# Designing a minibinder against a PD(D/E)XK endonuclease domain-containing protein

The target is a PD(D/E)XK endonuclease domain-containing protein from Paenibacillaceae.

Target sequence: MISEYSSNHTHITGDFGEHLIMYWLSKNGYECVLVRHVGIDIIASKNGERIGISVKSRSRKEGTNNFKFTMIKPLEHVRKIKETCASFACKEYFAFILDQMGIIYGYLIPLSVIEKYYSVSAKSSQDWNMQKLTNDANTISFQLNWA

Starting binder: MMERITVRVNGKTEVEAFVNKDNAEGMLKLAKELEEMAKDGELKKAFRELVEEIEKYIEENKQ

Predicted starting complex, target first:
């Protein structure tokens, strides 16, 4: 197991997560555009339906097995994705990529599902638990074994 | 045959797409719709440039 990461690992983890989601979407017939500094990361289209996706990625240290994503200023994240998706007539989605314990977990979750399970407020942070969110039938999840 | 198109405006706004002969028309349609809907001037310009680059790709790969 790798115990010490390169100084660019956090940036590379983010880029990897965005491209993994685009890869998964492309396998499912979506055409994707990656956008920067817009409030979402991916706009994808299939059969006249358009989705806007904010991607969050985490690479855990060795021995960590934690399915919670700590969202800093979660209301601002939700407000931003709503504003941007309204501008582009997109349905709002979050994607989560989690690399831990030799497995890469991927989740594609409608904002409506986040709001069903969490009362998003002006808190400084809130933990969104992927184990809880995957109980919803509208959560799409996948995993890759790689170590 | 495949081309990665990256467009940056004012060093900040960036859009990126992957195009090949099979998806170019679909990507062009999407890029045009995004340009039309964009309200921010820099973002609108970025999608305009993406449209132009995809059109260039299609023309260069007609054969």
């Amino acid at each position: 197991m790798i115990s010490e990461y390169s100084s660019n690992h956090t940036h590379i983890t983010g880029d990897f997560g965005e491209h993994l989601i685009m890869y998964w979407l492309s396998k499912n017939g979506y055409e994707c555009v990656l956008v920067r500094h817009v409030g979402i990361d991916i706009i994808a289209s299939k059969n006249g339906e358009r989705i806007g996706i904010s991607v969050k990625s985490r690479s855990r240290k060795e021995g960590t097995n934690n399915f919670k994503f700590t969202m800093i200023k979660p209301l601002e994240h939700v407000r931003k994705i709503k504003e941007t998706c309204a501008s582009f007539a997109c349905k709002e989605y979050f994607a989560f990529i989690l690399d831990q314990m030799g497995i890469i977990y991927g989740y594609l979750i409608p904002l409506s599902v986040i709001e069903k399970y969490y009362s998003v407020s002006a808190k400084s942070s809130q933990d969104w638990n992927m184990q809880k969110l995957t109980n919803d039938a509208n959560t799409i999840s996948f995993q890759l074994n790689w170590a | 045959m495949m081309e990665r198109i990256t467009v940056r405006v004012n060093g900040k706004t960036e859009v990126e797409a992957f195009v090949n002969k099979d998806n170019a028309e679909g990507m062009l349609k999407l890029a045009k719709e995004l340009e039309e809907m964009a309200k921010d001037g820099e973002l609108k310009k970025a999608f305009r440039e993406l449209v132009e680059e995809i059109e260039k790709y299609i023309e260069e790969n007609k054969q």

All structures and binding outcomes here are computed predictions, not measurements.

## The binder's helices and pairing strand

Round 1. What does Val51Ala do in the binder's second helix?

Result: The substitution is predicted to be tolerated, with no real change, so the starting design stays. Neither side chain keeps a steady hold on the target, which probably explains the indifference. Binder Leu34 loses contact with target Val33 at no evident cost.

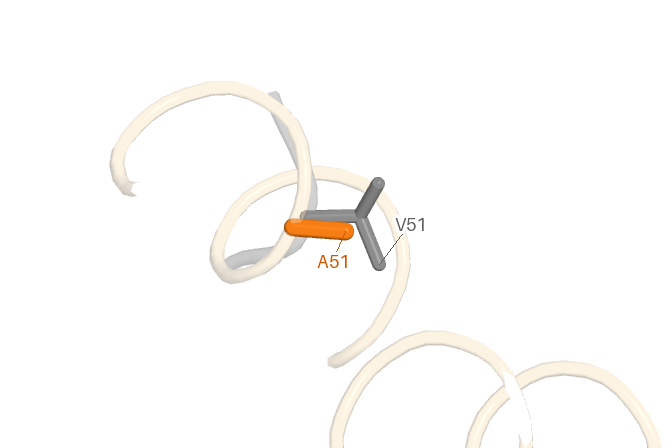
Val51Ala, with the old side chain gray and the new one orange; target residues, blue in close-ups, are too distant to appear here. In every panel, a dashed line is a polar contact in that particular model; the discussion ignores those that don't recur across predictions.

Round 2. How does Leu34Met fare in the first helix?

Result: It is predicted to be damaging and is dropped. Binder Leu34 sits against a hydrophobic patch of target Val33, Ile43 and Phe88. Methionine keeps the latter two but trades Val33 for target Arg50, suggesting that branched leucine fits the patch better than a longer, flexible chain.

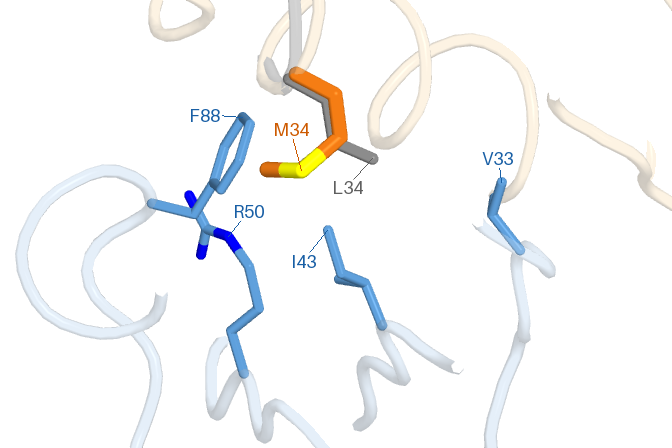
Leu34Met beside target Val33, Ile43, Arg50 and Phe88.

Round 3. What if Glu16Gln removes a charge from the binder's second strand?

Result: This is predicted to be tolerated, without a gain, and is not kept. Both residues lie against target Leu34 and form a backbone hydrogen bond with it, a pairing that needs no side-chain charge. Binder Phe18 loses target His19, and binder Leu30 and Leu34 lose target Val33, with little apparent consequence.

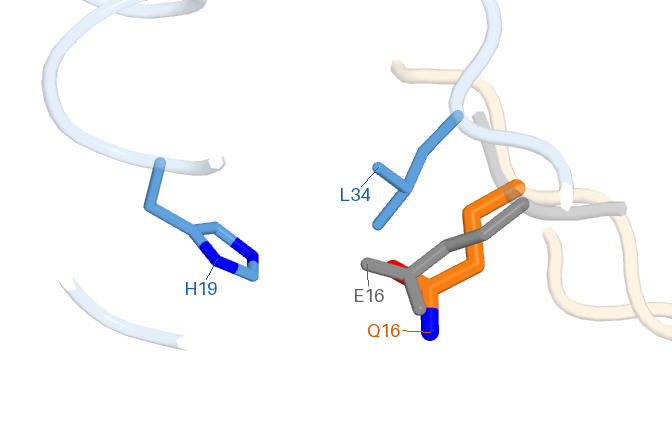
Glu16Gln with target His19 and Leu34.

Round 4. And if Glu33Met removes a charge from the first helix?

Result: The change is predicted to be damaging, so glutamate stays. Binder Glu33 forms a salt bridge with target Arg50, which methionine only grazes. Losing that polar partner is the likely cost, even though binder Glu14 gains a salt bridge to target Arg36. Binder Leu43 also shifts from target Val38 to His37.

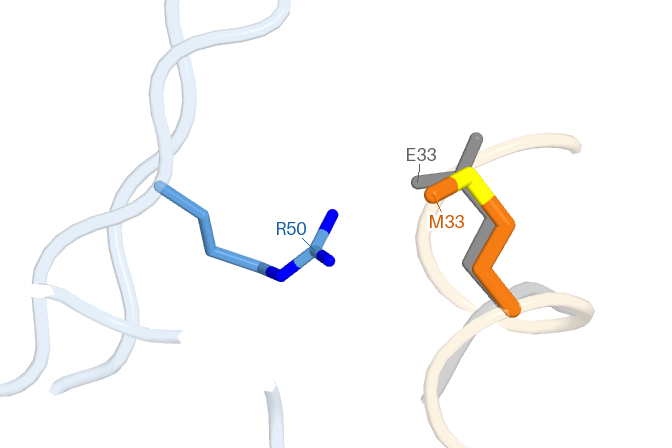
Glu33Met near target Arg50.

Round 5. What comes of Met27Val/Val51Ala, which shortens a side chain in each helix?

Result: The pair is predicted to be advantageous and becomes the best design so far. Binder Val27 touches target Glu31 as methionine did, and position 51 still has no lasting contact. Binder Leu30 gains target Cys32, while binder Asn23 loses its hydrogen bond to target Glu31. Since Val51Ala alone changes little, Met27Val seems to make the difference, at least alongside Ala51, but the contacts do not clearly show why.

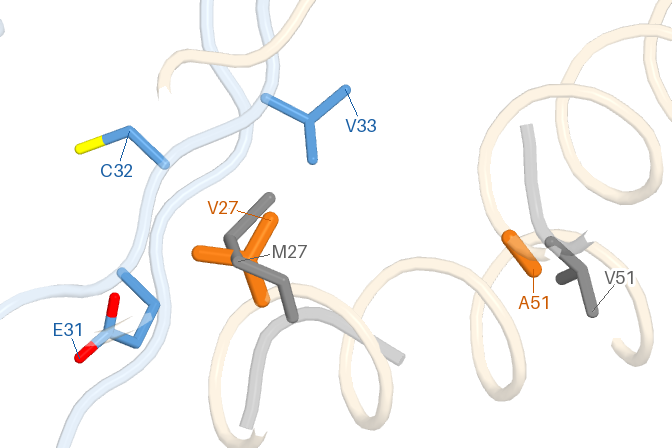
Met27Val/Val51Ala with target Glu31, Cys32 and Val33.

## The target's helix and the face of its sheet

Round 6. What happens when Phe18Leu replaces an aromatic ring on the second strand?

Result: Leucine is predicted to be strongly advantageous and is carried forward. Binder Phe18 touches His19 and Met22 on a target helix, whereas Leu18 meets target Met22 and Tyr23. Binder Met2 also comes to rest against target Ser26. A branched aliphatic side chain may settle against this helix more easily than a broad, rigid ring.

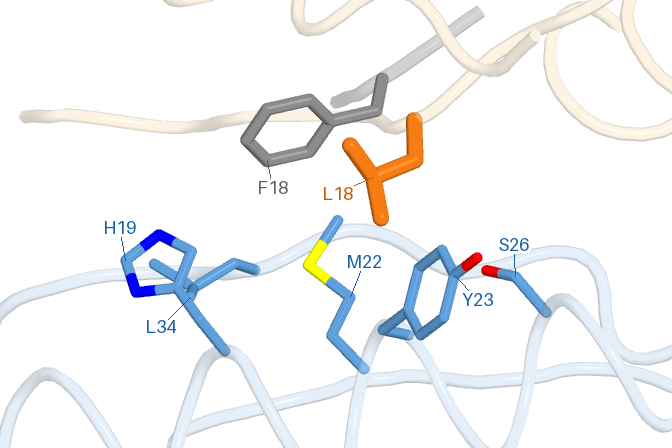
Phe18Leu among target His19, Met22, Tyr23, Ser26 and Leu34.

Round 7. How does the first helix take Leu30Phe/Met37Arg?

Result: Together they are predicted to be severely damaging, and neither is kept. Binder Leu30 touches target Glu31, Cys32, Val33, Ile43 and Ser45; phenylalanine adds Ala44 and Arg50, which could mean crowding. Binder Met37 lies against target Arg50 and Phe88; arginine keeps Phe88 but brings its positive charge close to Arg50. Bulk, repulsion or both could be responsible.

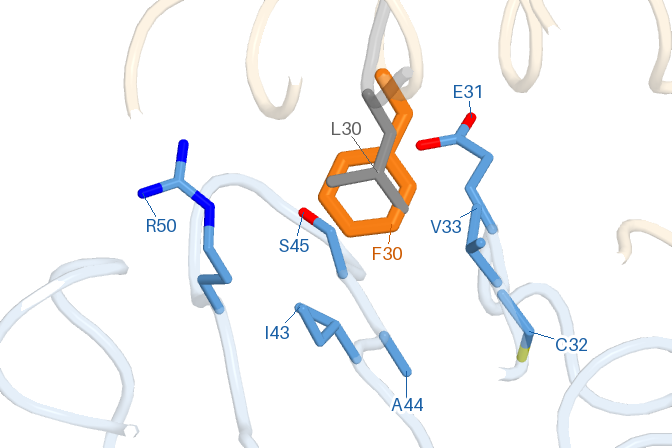
Leu30Phe with target Glu31, Cys32, Val33, Ile43, Ala44, Ser45 and Arg50.

Round 8. What does a smaller side chain do on the strand, with Leu18Val?

Result: Valine is predicted to be damaging, and leucine stays. The steady contacts with target Met22 and Tyr23 disappear, as does the one between binder Met2 and target Ser26. Valine generally suits strands, but here it seems too short to reach the target helix.

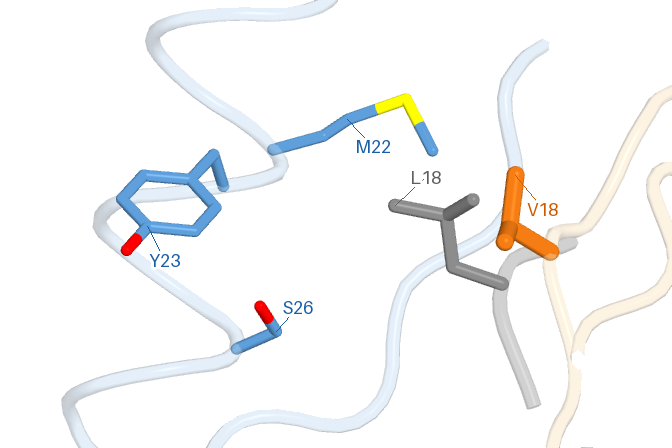
Leu18Val with target Met22, Tyr23 and Ser26.

Round 9. What about the unbranched alternative, Leu18Met?

Result: Methionine is predicted to be tolerated, about level with leucine, which is retained. It holds target Met22 but not Tyr23, and binder Met2 again leaves target Ser26. Set beside valine, this suggests that reaching Met22 with a nonaromatic side chain matters more than those other contacts.

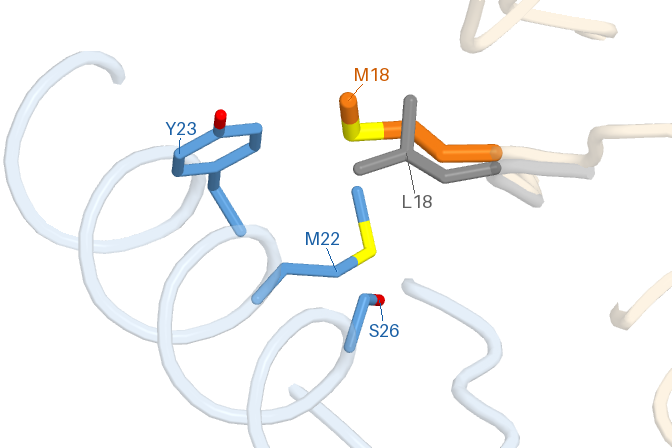
Leu18Met with target Met22, Tyr23 and Ser26.

## The rim and the hydrophobic center

Round 10. Does Lys12Arg, earlier in the second strand, make a difference?

Result: It is predicted to be tolerated, leaving the best design so far unchanged. Binder Lys12 only brushes target His37, and arginine finds no stable partner. Exchanging positive side chains this far out appears to matter little.

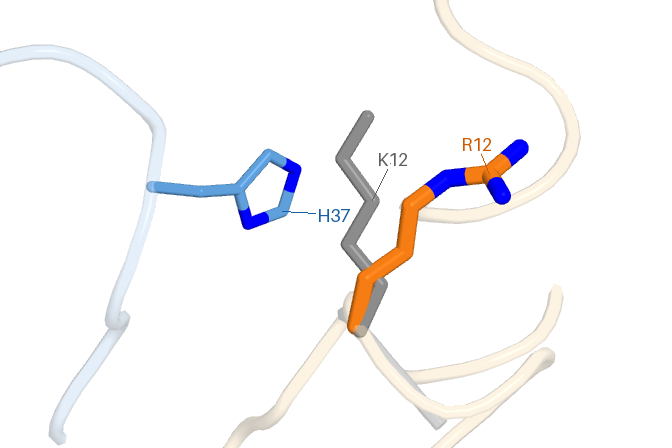
Lys12Arg near target His37.

Round 11. What follows from Leu30Ala in the first helix?

Result: This substitution is predicted to be severely damaging and is discarded. Binder Leu30 spans target Glu31, Cys32, Val33, Ile43 and Ser45, while alanine scarcely reaches Glu31. A lone methyl group probably leaves a gap where leucine covers the target's sheet.

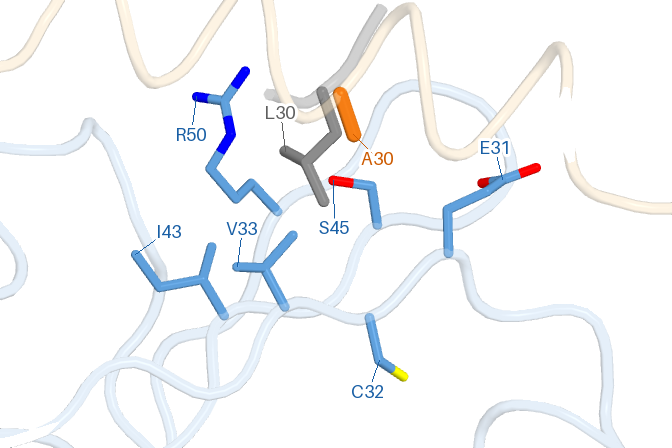
Leu30Ala with target Glu31, Cys32, Val33, Ile43, Ser45 and Arg50.

Round 12. How does Glu33Gln, neutral but polar, compare with glutamate?

Result: Glutamine is predicted to be tolerated, though no better, so Glu33 remains. The salt bridge to target Arg50 becomes a hydrogen bond. Given methionine's outcome at this position, Arg50 appears to want a polar partner, with a full negative charge optional.

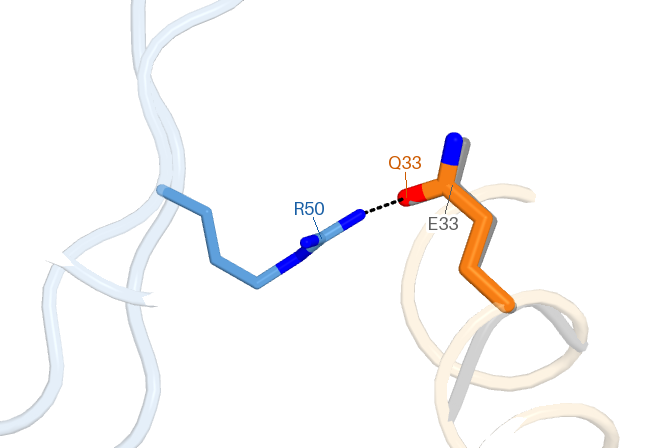
Glu33Gln beside target Arg50.

Round 13. What if Glu16Arg reverses a charge on the pairing strand?

Result: The reversal is predicted to be tolerated, with little net effect, and is not adopted. Like Glu16 in the best design so far, arginine hydrogen-bonds to target His19 and pairs with the backbone of target Leu34. It also leans against His19, perhaps offsetting its closeness to the positive target Arg36. Binder Met37 meanwhile exchanges target Arg50 for Ala89.

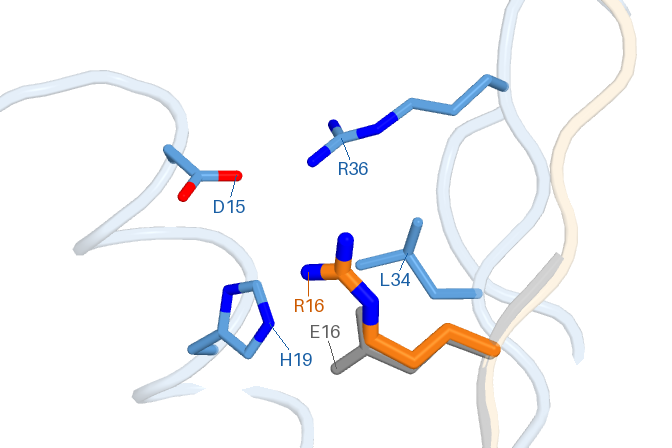
Glu16Arg with target Asp15, His19, Leu34 and Arg36.

Round 14. Next door, what does the extra carbon of Val15Ile do?

Result: It is predicted to be tolerated, an even trade, and valine stays. Both side chains are branched and hydrophobic, and both meet target Val35. Binder Glu14 loses its backbone hydrogen bond and packing with target Arg36, and the contacts do not explain why that costs so little.

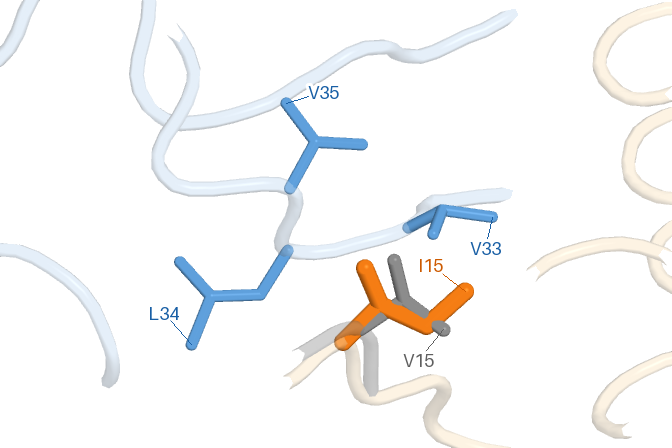
Val15Ile alongside target Val33, Leu34 and Val35.

## Around target Phe88

Round 15. How does the interface respond to Leu34Lys/Met37Gln in the first helix?

Result: The pair is predicted to be severely damaging and is set aside. Binder Leu34 covers target Val33, Ile43 and Phe88, and binder Met37 touches target Arg50 and Phe88. The variant cannot be placed reliably on the target, so its contacts are unknown. Burying charged or polar groups on this greasy patch is plausibly costly, but neither substitution can be singled out.

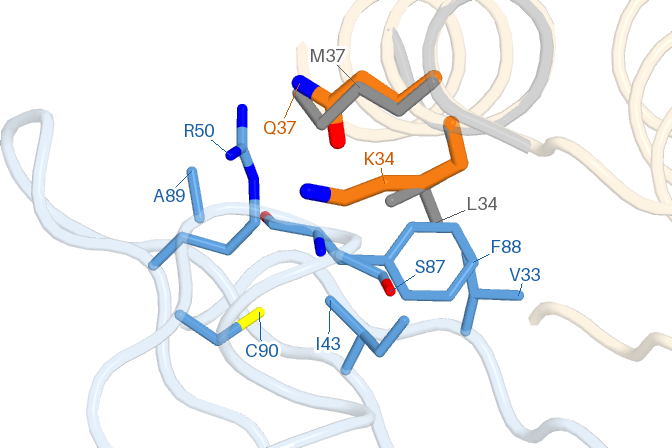
Leu34Lys/Met37Gln laid onto the earlier design's pose, with target Val33, Ile43, Arg50, Ser87, Phe88, Ala89 and Cys90.

Round 16. What happens with Glu16Arg/Phe47Tyr, which alters the strand and the second helix?

Result: This combination is predicted to be severely damaging and is not kept. Binder Phe47 touches target Val35 and Phe88, but tyrosine retains only Val35. Binder Arg16 still pairs with target Leu34, though it sits near target Arg36 and lacks the hydrogen bond to target His19. Binder Glu14 and Leu43 lose target Arg36 and Val38, respectively. Because Glu16Arg alone is tolerated, suspicion falls on Phe47Tyr, by itself or in combination: its hydroxyl may fit poorly in hydrophobic surroundings.

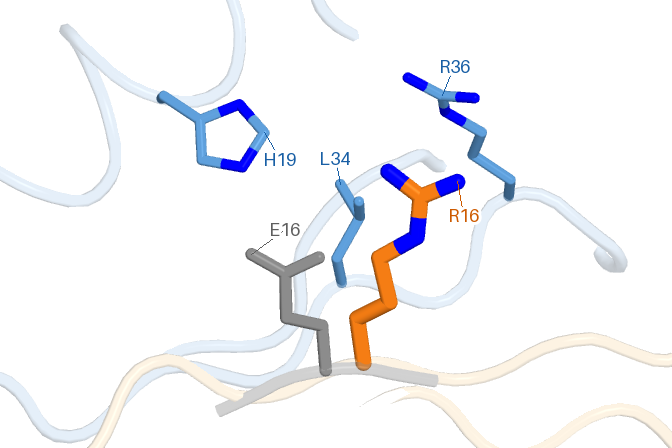
Glu16Arg with target His19, Leu34 and Arg36.

## The edge of the target's sheet

Round 17. What does a hydrophobic side chain do on the pairing strand, with Glu16Leu?

Result: Leucine is predicted to be tolerated, with no clear shift, so glutamate remains. It gives up the hydrogen bond to target His19 and gains contact with target Met22. The backbone bond to target Leu34 survives with every residue tried here, which probably explains this position's permissiveness.

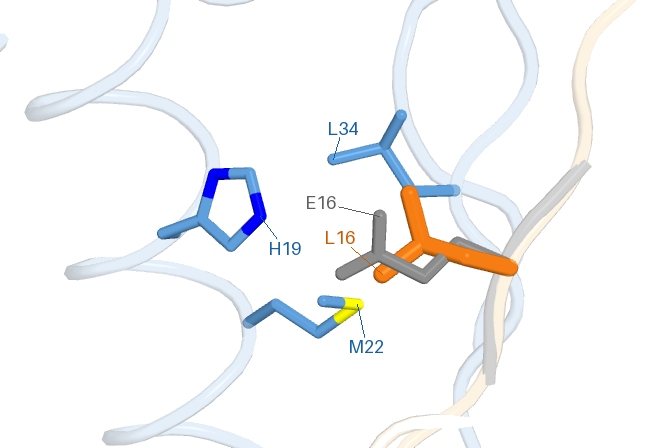
Glu16Leu with target His19, Met22 and Leu34.

Round 18. What if Ala17Ser adds a hydroxyl to the same strand?

Result: Serine is predicted to be advantageous and is carried forward. Binder Ala17 makes only glancing contact with target Met22 and Cys32, whereas Ser17 hydrogen-bonds to the backbone of Cys32, plausibly securing more of the sheet's edge. Binder Glu16 gains target Met22 and binder Phe47 gains target Val33, while binder Leu30 loses target Ser45.

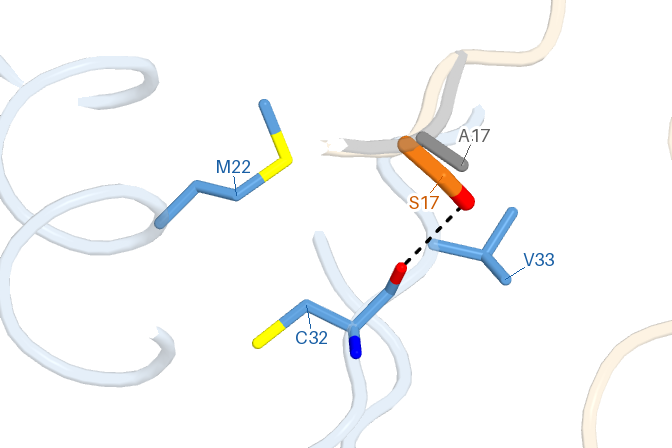
Ala17Ser with target Met22, Cys32 and Val33.

## The whole interface

The best design overall carries Ala17Ser/Phe18Leu/Met27Val/Val51Ala. It is predicted to bind far better than the starting design, and its interface is modelled with confidence.

Final binder: MMERITVRVNGKTEVESLVNKDNAEGVLKLAKELEEMAKDGELKKAFRELAEEIEKYIEENKQ

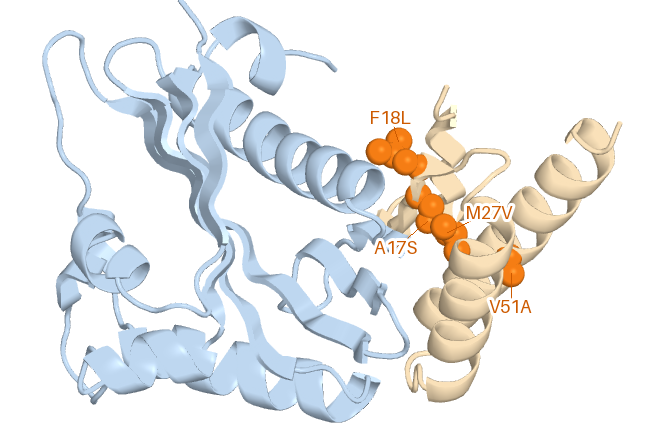
The final complex, with the target pale blue, the binder pale orange and the side chains that differ from the start as orange spheres.

What does this target want from a binder? The predictions favor a strand whose backbone pairs with target Arg36 and Leu34 through binder positions 14 and 16, with considerable side-chain freedom at 16. They favor valine or isoleucine at 15 against target Val35, serine at 17 to bond with the backbone of target Cys32, and leucine or methionine at 18 to reach target Met22. Both valine and phenylalanine do less well at 18.

On the binder's helices, they favor hydrophobic cover for target Val33, Ile43 and Phe88, supplied by binder Leu30, Leu34, Met37 and Phe47. Beside that patch, they favor valine at 27, tested only with Ala51, and glutamate or glutamine at 33 to partner target Arg50. They argue against alanine at 30 and methionine at 33 or 34, and against the pairs Leu30Phe/Met37Arg, Leu34Lys/Met37Gln and Glu16Arg/Phe47Tyr, each of which brings bulk, charge or polarity into the hydrophobic center.